Interviewer: The target is an odorant-binding protein from the parasitoid wasp Aphidius gifuensis, and the site is a largely helical patch with adjoining loops. The binder is a nanobody.

Target sequence: MKFIFLFLTFAILVYNVKAQTAAGLIRLQAANRLCRQQNGIDRSLINRARQGEFIDNNPKFDCYVGCLLQQLGLTYDDGSLDVNTAVNMVPLTSPSHDQIVNAMSTCGNQRGNDKCSTAHLLYSCMHQNNIPVQALG

Starting nanobody: QVQLQESGGGLVQAGGSLRLSCAASGITGEVNLPAWYRQTPGKQRERIAIIDQALDTGYVDSVKGRFTISRDDAKNTMYLQMNSLIPEDTAVYYCNLLIIPGNRIRKFWGRGTQVTVSS

Folding the sequences together gives this model.
Amino acid sequence: MKFIFLFLTFAILVYNVKAQTAAGLIRLQAANRLCRQQNGIDRSLINRARQGEFIDNNPKFDCYVGCLLQQLGLTYDDGSLDVNTAVNMVPLTSPSHDQIVNAMSTCGNQRGNDKCSTAHLLYSCMHQNNIPVQALG
Amino acid sequence: QVQLQESGGGLVQAGGSLRLSCAASGITGEVNLPAWYRQTPGKQRERIAIIDQALDTGYVDSVKGRFTISRDDAKNTMYLQMNSLIPEDTAVYYCNLLIIPGNRIRKFWGRGTQVTVSS
Repeated sequence: MKFIFLFLTFAILVYNVKAQTAAGLIRLQAANRLCRQQNGIDRSLINRARQGEFIDNNPKFDCYVGCLLQQLGLTYDDGSLDVNTAVNMVPLTSPSHDQIVNAMSTCGNQRGNDKCSTAHLLYSCMHQNNIPVQALG
Repeated sequence: QVQLQESGGGLVQAGGSLRLSCAASGITGEVNLPAWYRQTPGKQRERIAIIDQALDTGYVDSVKGRFTISRDDAKNTMYLQMNSLIPEDTAVYYCNLLIIPGNRIRKFWGRGTQVTVSS
């Protein structure tokens, strides 16, 4: 259990803003629990993604990411990223603020065939731009 | 199409004050993240102040308490009030603007304005 200390390194923009307050942490934990349950996500998969592993060819994980973004108010009804809301949620004091915003400029408007594949395109692009996702388990 | 113009720079004695303005024209979307940067010769451009749509602000430690960023969205103008100036504040000051027309991020820079603080 020595690895249960969560060093909250920056995941995709969403987690960082909300995790920095007690209310934000509670909201993120609830969204994570809901989205794991809805999509049948194993906690071990979340732990691998949190440690920086790129999760590919996993439709359930794609839907989990899309669910998480939606629960945090970061997507339009069609599953595409609401870039204005996402930019405003990055903390101004984060040392990664400019890096995250630049990655949103590159990654934020990709569209797949559905909400889950759209979420995967964002996840994949952000990972390629060194903005790893981290999920609370 | 979008143009940013800084004004209010110049020469000032240490301990003095200046107010920089950045007027934006050609804006076709909502102003999102106004920021001020500064650059001294041979160094990288540094973001020193930023303000969001909720009026939350961020400053680097070297200007905190002395500089104040503000925005006037009706005029598409942002300001930097610089008080208690010291010679180390001598730099070219640039305004930076982020807008998100059609859900796409666009960043714009002004041409810069020189601030020189004499001892």

How do they meet?

Designer: The structures and their effects on binding are computed estimates, with no experimental test behind them. Numbering runs sequentially along each chain, without an antibody scheme.

In the binder's CDR3, I100 lies against target V83, N84 and V87, and I105 against V83, V87, M104 and S105. Binder N103 hydrogen-bonds to target Y76, N109 and the backbone of L81 and V83, while K107 bonds to target N102. In CDR1, L33 touches target V87, and N32 bonds to target N84 and N88. In CDR2, I50 and D52 meet target L92, and Q53 bonds to target N88. Framework R47 bonds to target H97 and the L92 backbone, and forms a salt bridge with D98.

Interviewer: Call the best design so far the template. Tighter or looser binding after D56N+G58A?

Designer: Tighter, by prediction. Both changes are in CDR2. Glycine 58 only grazes target L92, whereas alanine's methyl group rests against it, plausibly burying more of that hydrophobic side chain. Position 56 stays at the fringe of L92 but loses its negative charge, so either change could contribute. This mutant becomes the template.

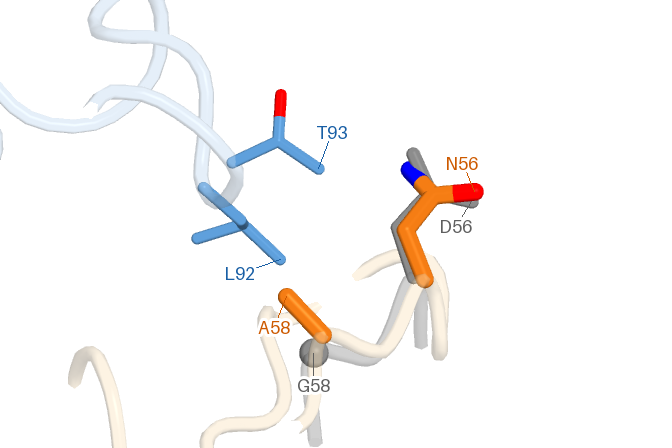
G58A and D56N beside target L92 and T93, with old side chains gray, new ones orange and target residues blue. The close-ups each come from a single predicted structure, whose polar contacts are dashed; the text counts only contacts that most of the models share.

Interviewer: Does N32T+I105Y+K107Y help or hurt?

Designer: It hurts predicted binding badly. In the template, N32 bonds to target N88, K107 bonds to target N102, and I105 sits on the patch around target V83. Two bulky tyrosines may not fit there, but the mutant has no reliable modeled placement, so its contacts are unknown. The template stays.

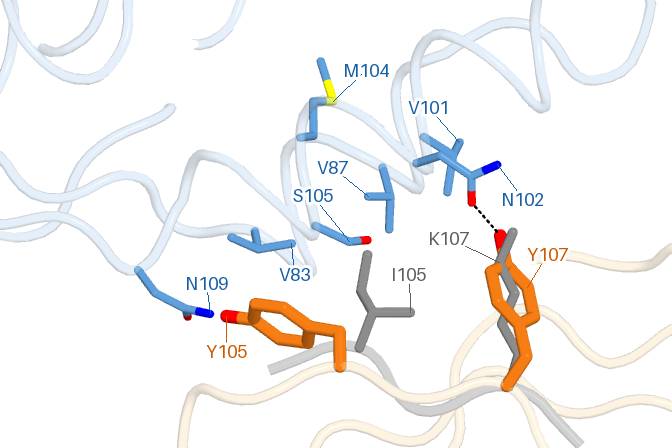
I105Y and K107Y with target V83, V87, N102 and M104.

Interviewer: Is Q53R+R104F+I105M an upgrade over the template?

Designer: No, it's a large predicted downgrade. Methionine 105 keeps most of isoleucine's partners but loses target V87. F104 lies against target N109 as arginine did, and R53 only skims N84 and N88. Elsewhere, binder I100 loses target V87 and N103 loses Y76, although binder E30 gains a bond to N84 and L33 reaches V101. That suggests CDR3 is seated less well, with no single change clearly responsible. None is kept.

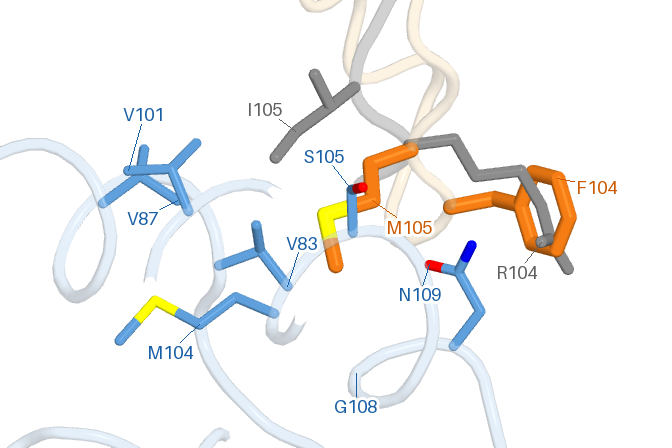
I105M and R104F with target V83, V87, M104 and N109.

Interviewer: For N32R+A58S+I105E, which way does binding move?

Designer: Steeply downward in the prediction, and no dependable pose emerges. Glutamate puts a charge where I105 meets the target's valines and methionine, which is probably costly. The other changes may also disturb N32's bond to target N88 and A58's contact with L92. The template stands.

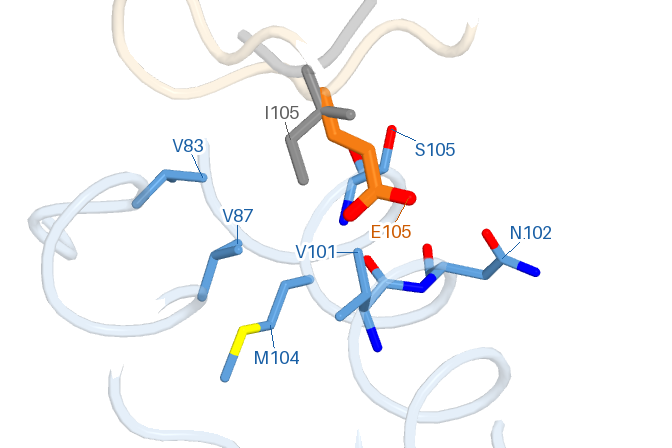
I105E overlaid on the template's pose, near target V83, V87 and M104.

Interviewer: Tighter or looser after G29Y+R106Q?

Designer: Neither, really, as modeled. Position 29 in CDR1 and position 106 in CDR3 make no lasting contact with the target before or after, which likely explains why such different side chains are tolerated. Sitting in a binding loop doesn't necessarily put a residue in the interface. These changes aren't carried forward.

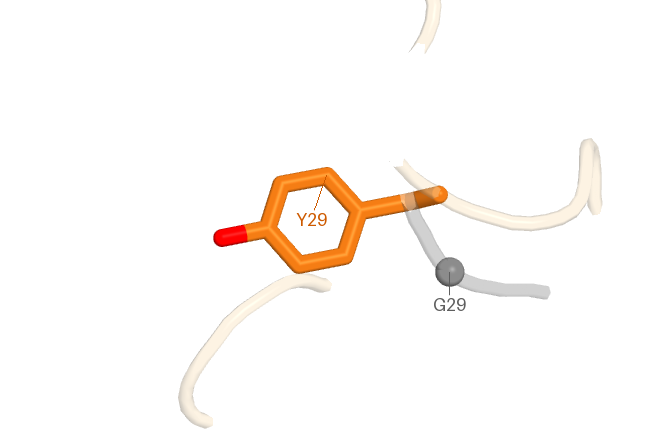
G29Y, with no target residue near enough to draw.

Interviewer: Does L33T+A58Y+R104L help or hurt?

Designer: It's predicted to hurt a great deal. Threonine 33, shorter and more polar than leucine, loses target V87. Tyrosine 58 reaches target T93 as well as L92, and L104 keeps arginine's contact with N109. The lost hydrophobic contact is a plausible cause, though it isn't isolated, and the tyrosine's wider reach doesn't rescue the mutant. We keep the template.

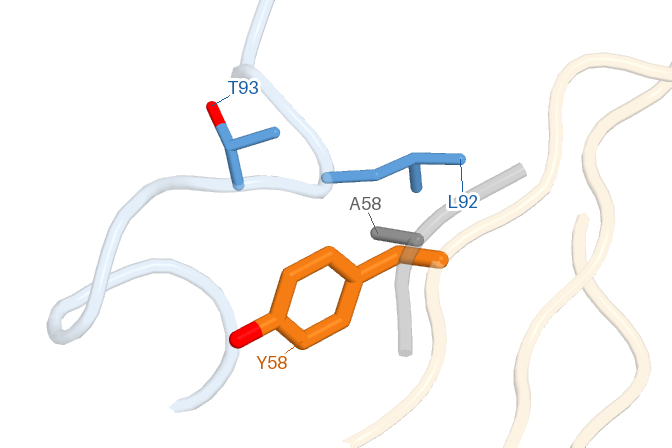
A58Y next to target L92 and T93.

Interviewer: Would I50N+A58Q+R104Q be an upgrade?

Designer: No, a severe downgrade is expected, with no trustworthy placement. The template's I50 and A58 both offer nonpolar surface to target L92, and polar amides probably suit that leucine poorly. Whether glutamine preserves R104's contact with target N109 is unknown. The mutant is dropped.

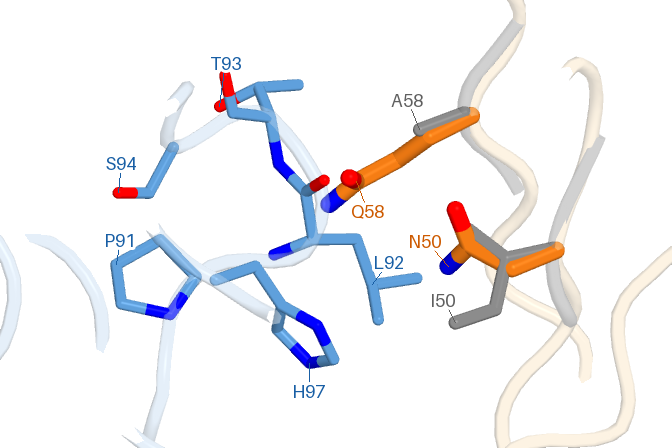
A58Q and I50N superimposed on the template's pose, near target L92, T93 and H97.

Interviewer: In which direction does I50Y+N56F+T57L take binding?

Designer: Far downward, according to the prediction. Binder I50 rests on target L92, while N56 and T57 only brush it. Larger side chains might seem a way to cover that leucine, but they could crowd it or distort CDR2. The mutant's pose is too uncertain to tell, and the template is unchanged.

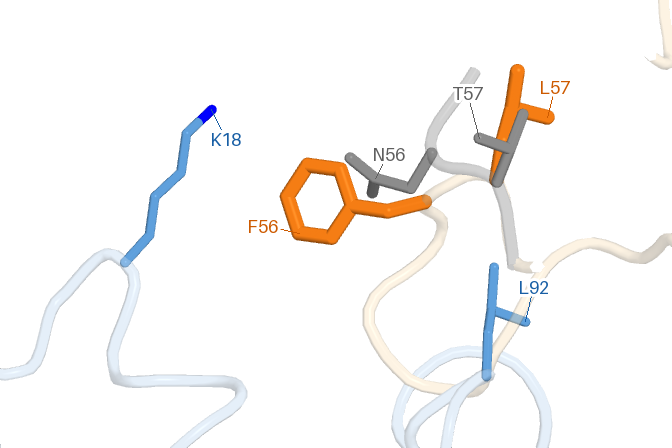
N56F and T57L laid onto the template's pose, with target K18 and L92.

Interviewer: Is binding tighter or looser with L33I+I50L+R104N?

Designer: Much looser, as computed, and without a settled pose. In the template these positions touch target V87, L92 and N109, respectively. Exchanging leucine and isoleucine preserves hydrophobicity but moves the branch point, so exact shape may matter. R104N also shortens a side chain and removes a charge, leaving the cause open. Nothing carries over.

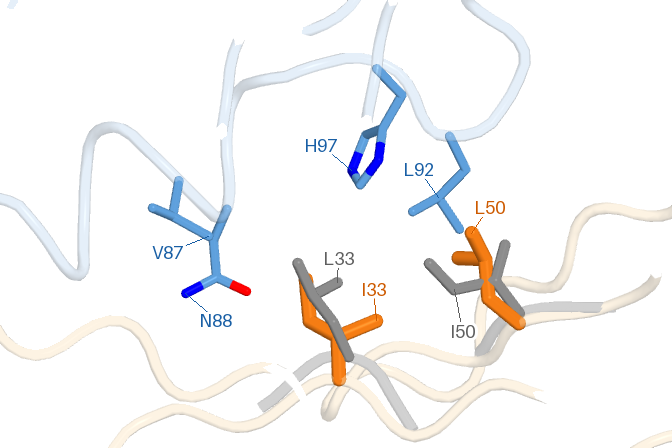
L33I and I50L placed on the template's pose, near target V87, N88, L92 and H97.

Interviewer: Does D52S+Q53S+I100D help or hurt?

Designer: It hurts heavily in the modeling, which yields no credible arrangement. Aspartate at 100 would bring a charge against target V83 and V87, where shedding its water is likely expensive. The serines also shorten D52, which lies on target L92, and Q53, which in this template only grazes N88. The template remains.

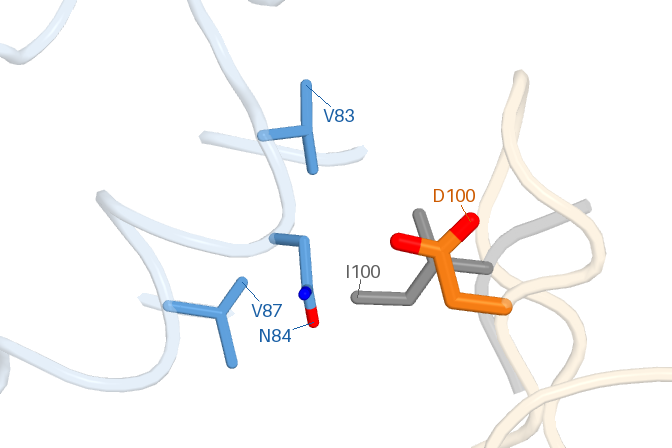
I100D overlaid on the template's pose, beside target V83, N84 and V87.

Interviewer: Is I50N+L98S an upgrade?

Designer: No, it's a major predicted downgrade, and the new contacts can't be assigned. Binder I50 loses the hydrophobic side chain it presents to target L92. L98 in CDR3 hardly reaches target V101, though it might support its own loop. Both mutants containing I50N fare poorly, which casts suspicion on it without isolating it. Neither change is kept.

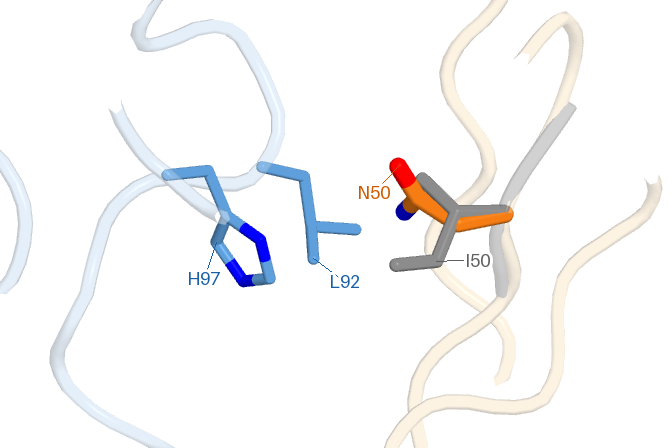
I50N set onto the template's pose, with target L92 and H97.

Interviewer: For P34M+Q53R+I100V, which way does binding go?

Designer: Upward: predicted binding improves. Arginine 53 hydrogen-bonds to target N88, which glutamine scarcely reached in the template. The smaller valine 100 keeps target V83 and N84 but gives up V87. Binder N32 now lies against V87 and bonds to the N84 backbone, so perhaps the trimmed side chain lets CDR1 settle closer. Position 34 has no steady target contact either way, though replacing proline could relax that loop.

The credit can't be divided, and Q53R also appears in an earlier mutant that fares badly. All three changes enter the new template, alongside D56N+G58A.

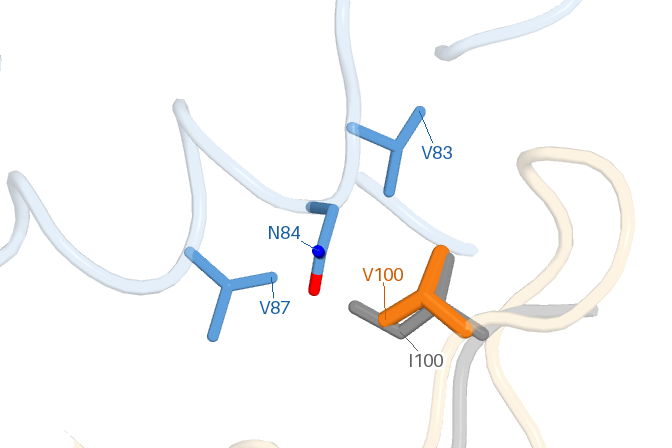
I100V with target V83, N84 and V87.

Interviewer: Tighter or looser after D52I+R53H?

Designer: Far looser is the prediction, with no reliable pose. Histidine may be too short to keep R53's bond to target N88. Isoleucine looks a natural partner for target L92, but D52 already touches it and might also help shape CDR2. The template stays as it is.

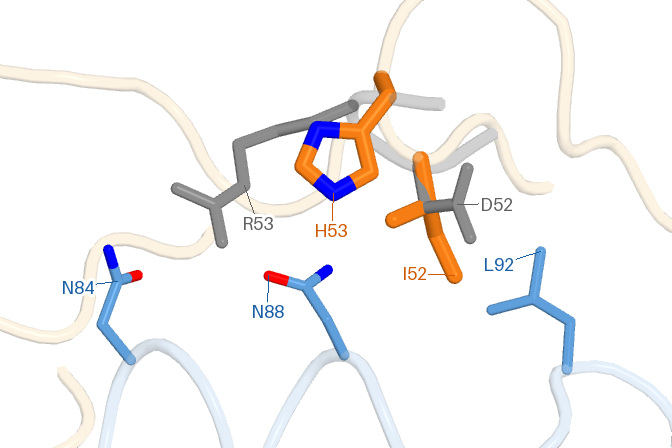
D52I and R53H superimposed on the template's pose, near target N84, N88 and L92.

Interviewer: Does N103S+K107M help or hurt?

Designer: It hurts modeled binding sharply and leaves the placement unresolved. Binder N103 bonds to target Y76, N109 and the backbone of L81 and V83, a network that serine's short hydroxyl is unlikely to reproduce. Methionine also lacks the amino group through which K107 bonds to target N102. Either loss could matter, and both changes are set aside.

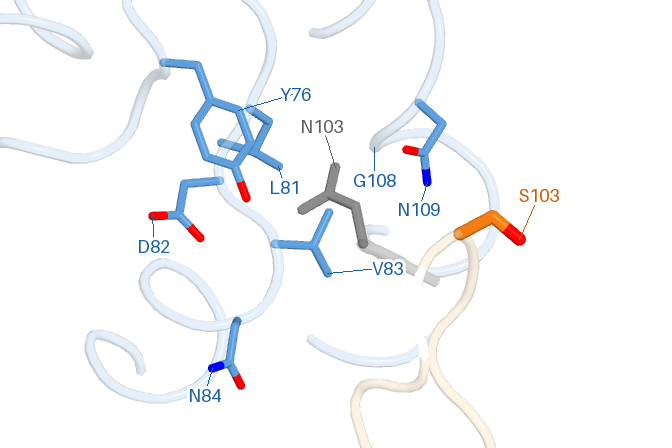
N103S laid onto the template's pose, among target Y76, L81, V83 and N109.

Interviewer: Is N32H+A58F+L98F an upgrade over the template?

Designer: No, it's computed to be a big downgrade. In this template N32 bonds to target N84 and N88 while touching V87, A58 meets L92 and T93, and L98 skims V87 and V101. Rings at all three positions may overfill the interface, though there's no dependable pose to confirm it. The template holds.

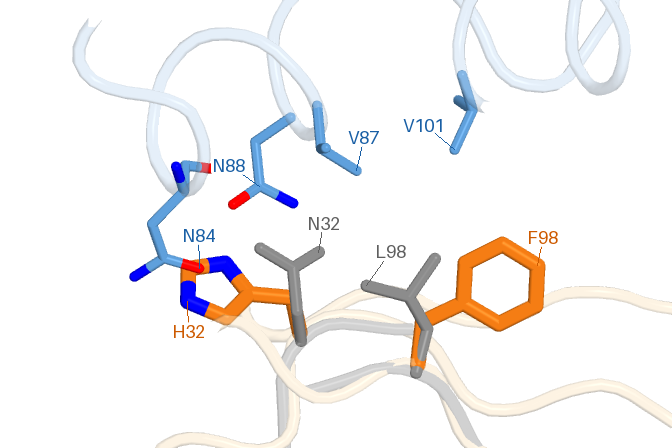
N32H and L98F overlaid on the template's pose, with target N84, V87, N88 and V101.

Interviewer: What direction does binding take with N32D+I105D?

Designer: Strongly downward, by prediction, with the pose uncertain. Aspartate resembles N32 in shape, but its side chain can't donate hydrogen bonds to target N84 or N88. At 105 it would put a charge on the hydrophobic patch, the same likely problem as with glutamate. The mutant isn't retained.

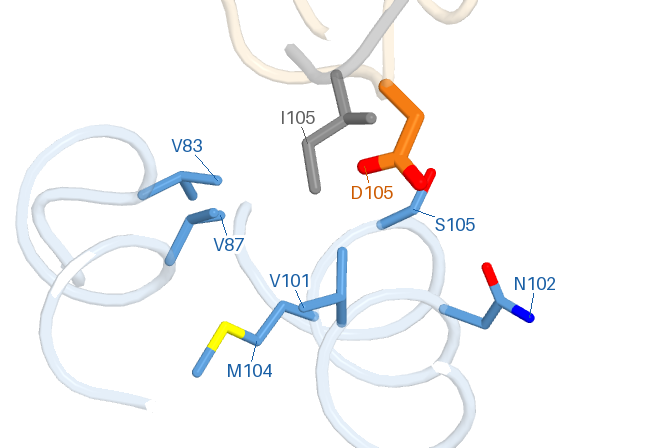
I105D placed on the template's pose, near target V83, V87, M104 and S105.

Interviewer: Tighter or looser with L33I+I105F?

Designer: Much looser, as predicted. Both positions touch target V87 in the template, and both stay hydrophobic, so that property alone seems insufficient. A shifted branch at 33 or a rigid ring at 105 may spoil the fit, but the mutant's contacts can't be read reliably. The template is retained.

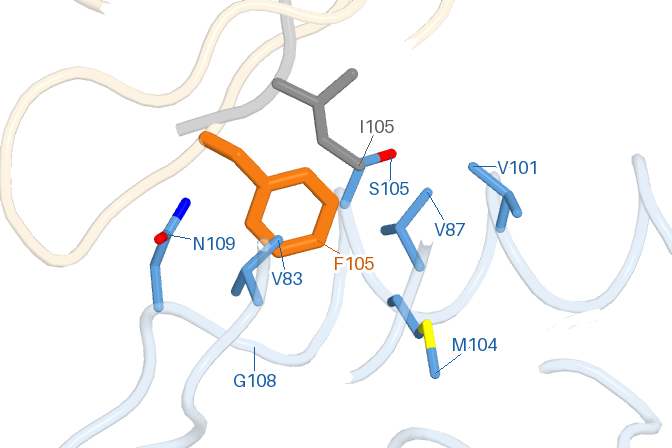
I105F with target V83, V87, M104 and S105.

Interviewer: Which design comes out best overall?

Designer: The one carrying P34M+Q53R+D56N+G58A+I100V. It's predicted to bind far better than the starting nanobody, and its interface is modeled with confidence.

Final sequence: QVQLQESGGGLVQAGGSLRLSCAASGITGEVNLMAWYRQTPGKQRERIAIIDRALNTAYVDSVKGRFTISRDDAKNTMYLQMNSLIPEDTAVYYCNLLIVPGNRIRKFWGRGTQVTVSS

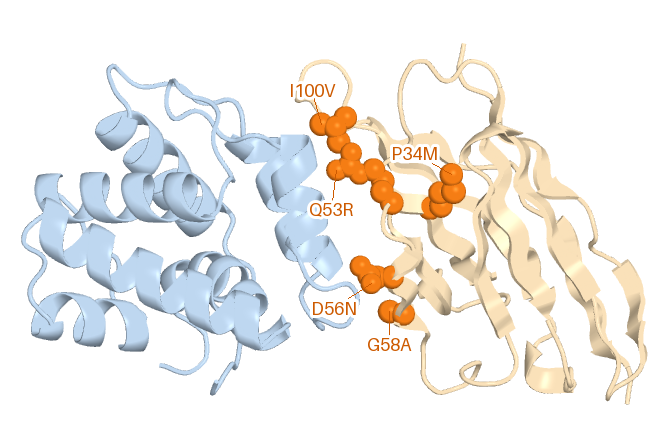
The final complex, with the target pale blue, the binder pale orange and side chains that differ from the start as orange spheres.

Interviewer: So what does this target want from a binder?

Designer: The predictions favor closely fitted aliphatic side chains on two hydrophobic areas. Binder L33, V100 and I105 cover the patch formed by target V83, V87 and M104. Binder I50 and the small A58, joined by D52, surround target L92.

Around those areas, they favor polar groups with suitable reach: binder N32 for target N84 and N88, R53 for N88, N103 for Y76, N109 and nearby backbone, and K107 for N102. Binder R47 pairs with target H97 and D98, although no mutant tests it.

They disfavor combinations that put acids at binder 100 or 105, make 33 or 50 polar, add rings at close contacts, or strip hydrogen-bonding groups from 103 and 107. Every mutant combines changes, so these preferences for individual positions are inferences. The most repeated warning concerns I105: each mutant that replaces it, even with another hydrophobic residue, is predicted to bind far worse.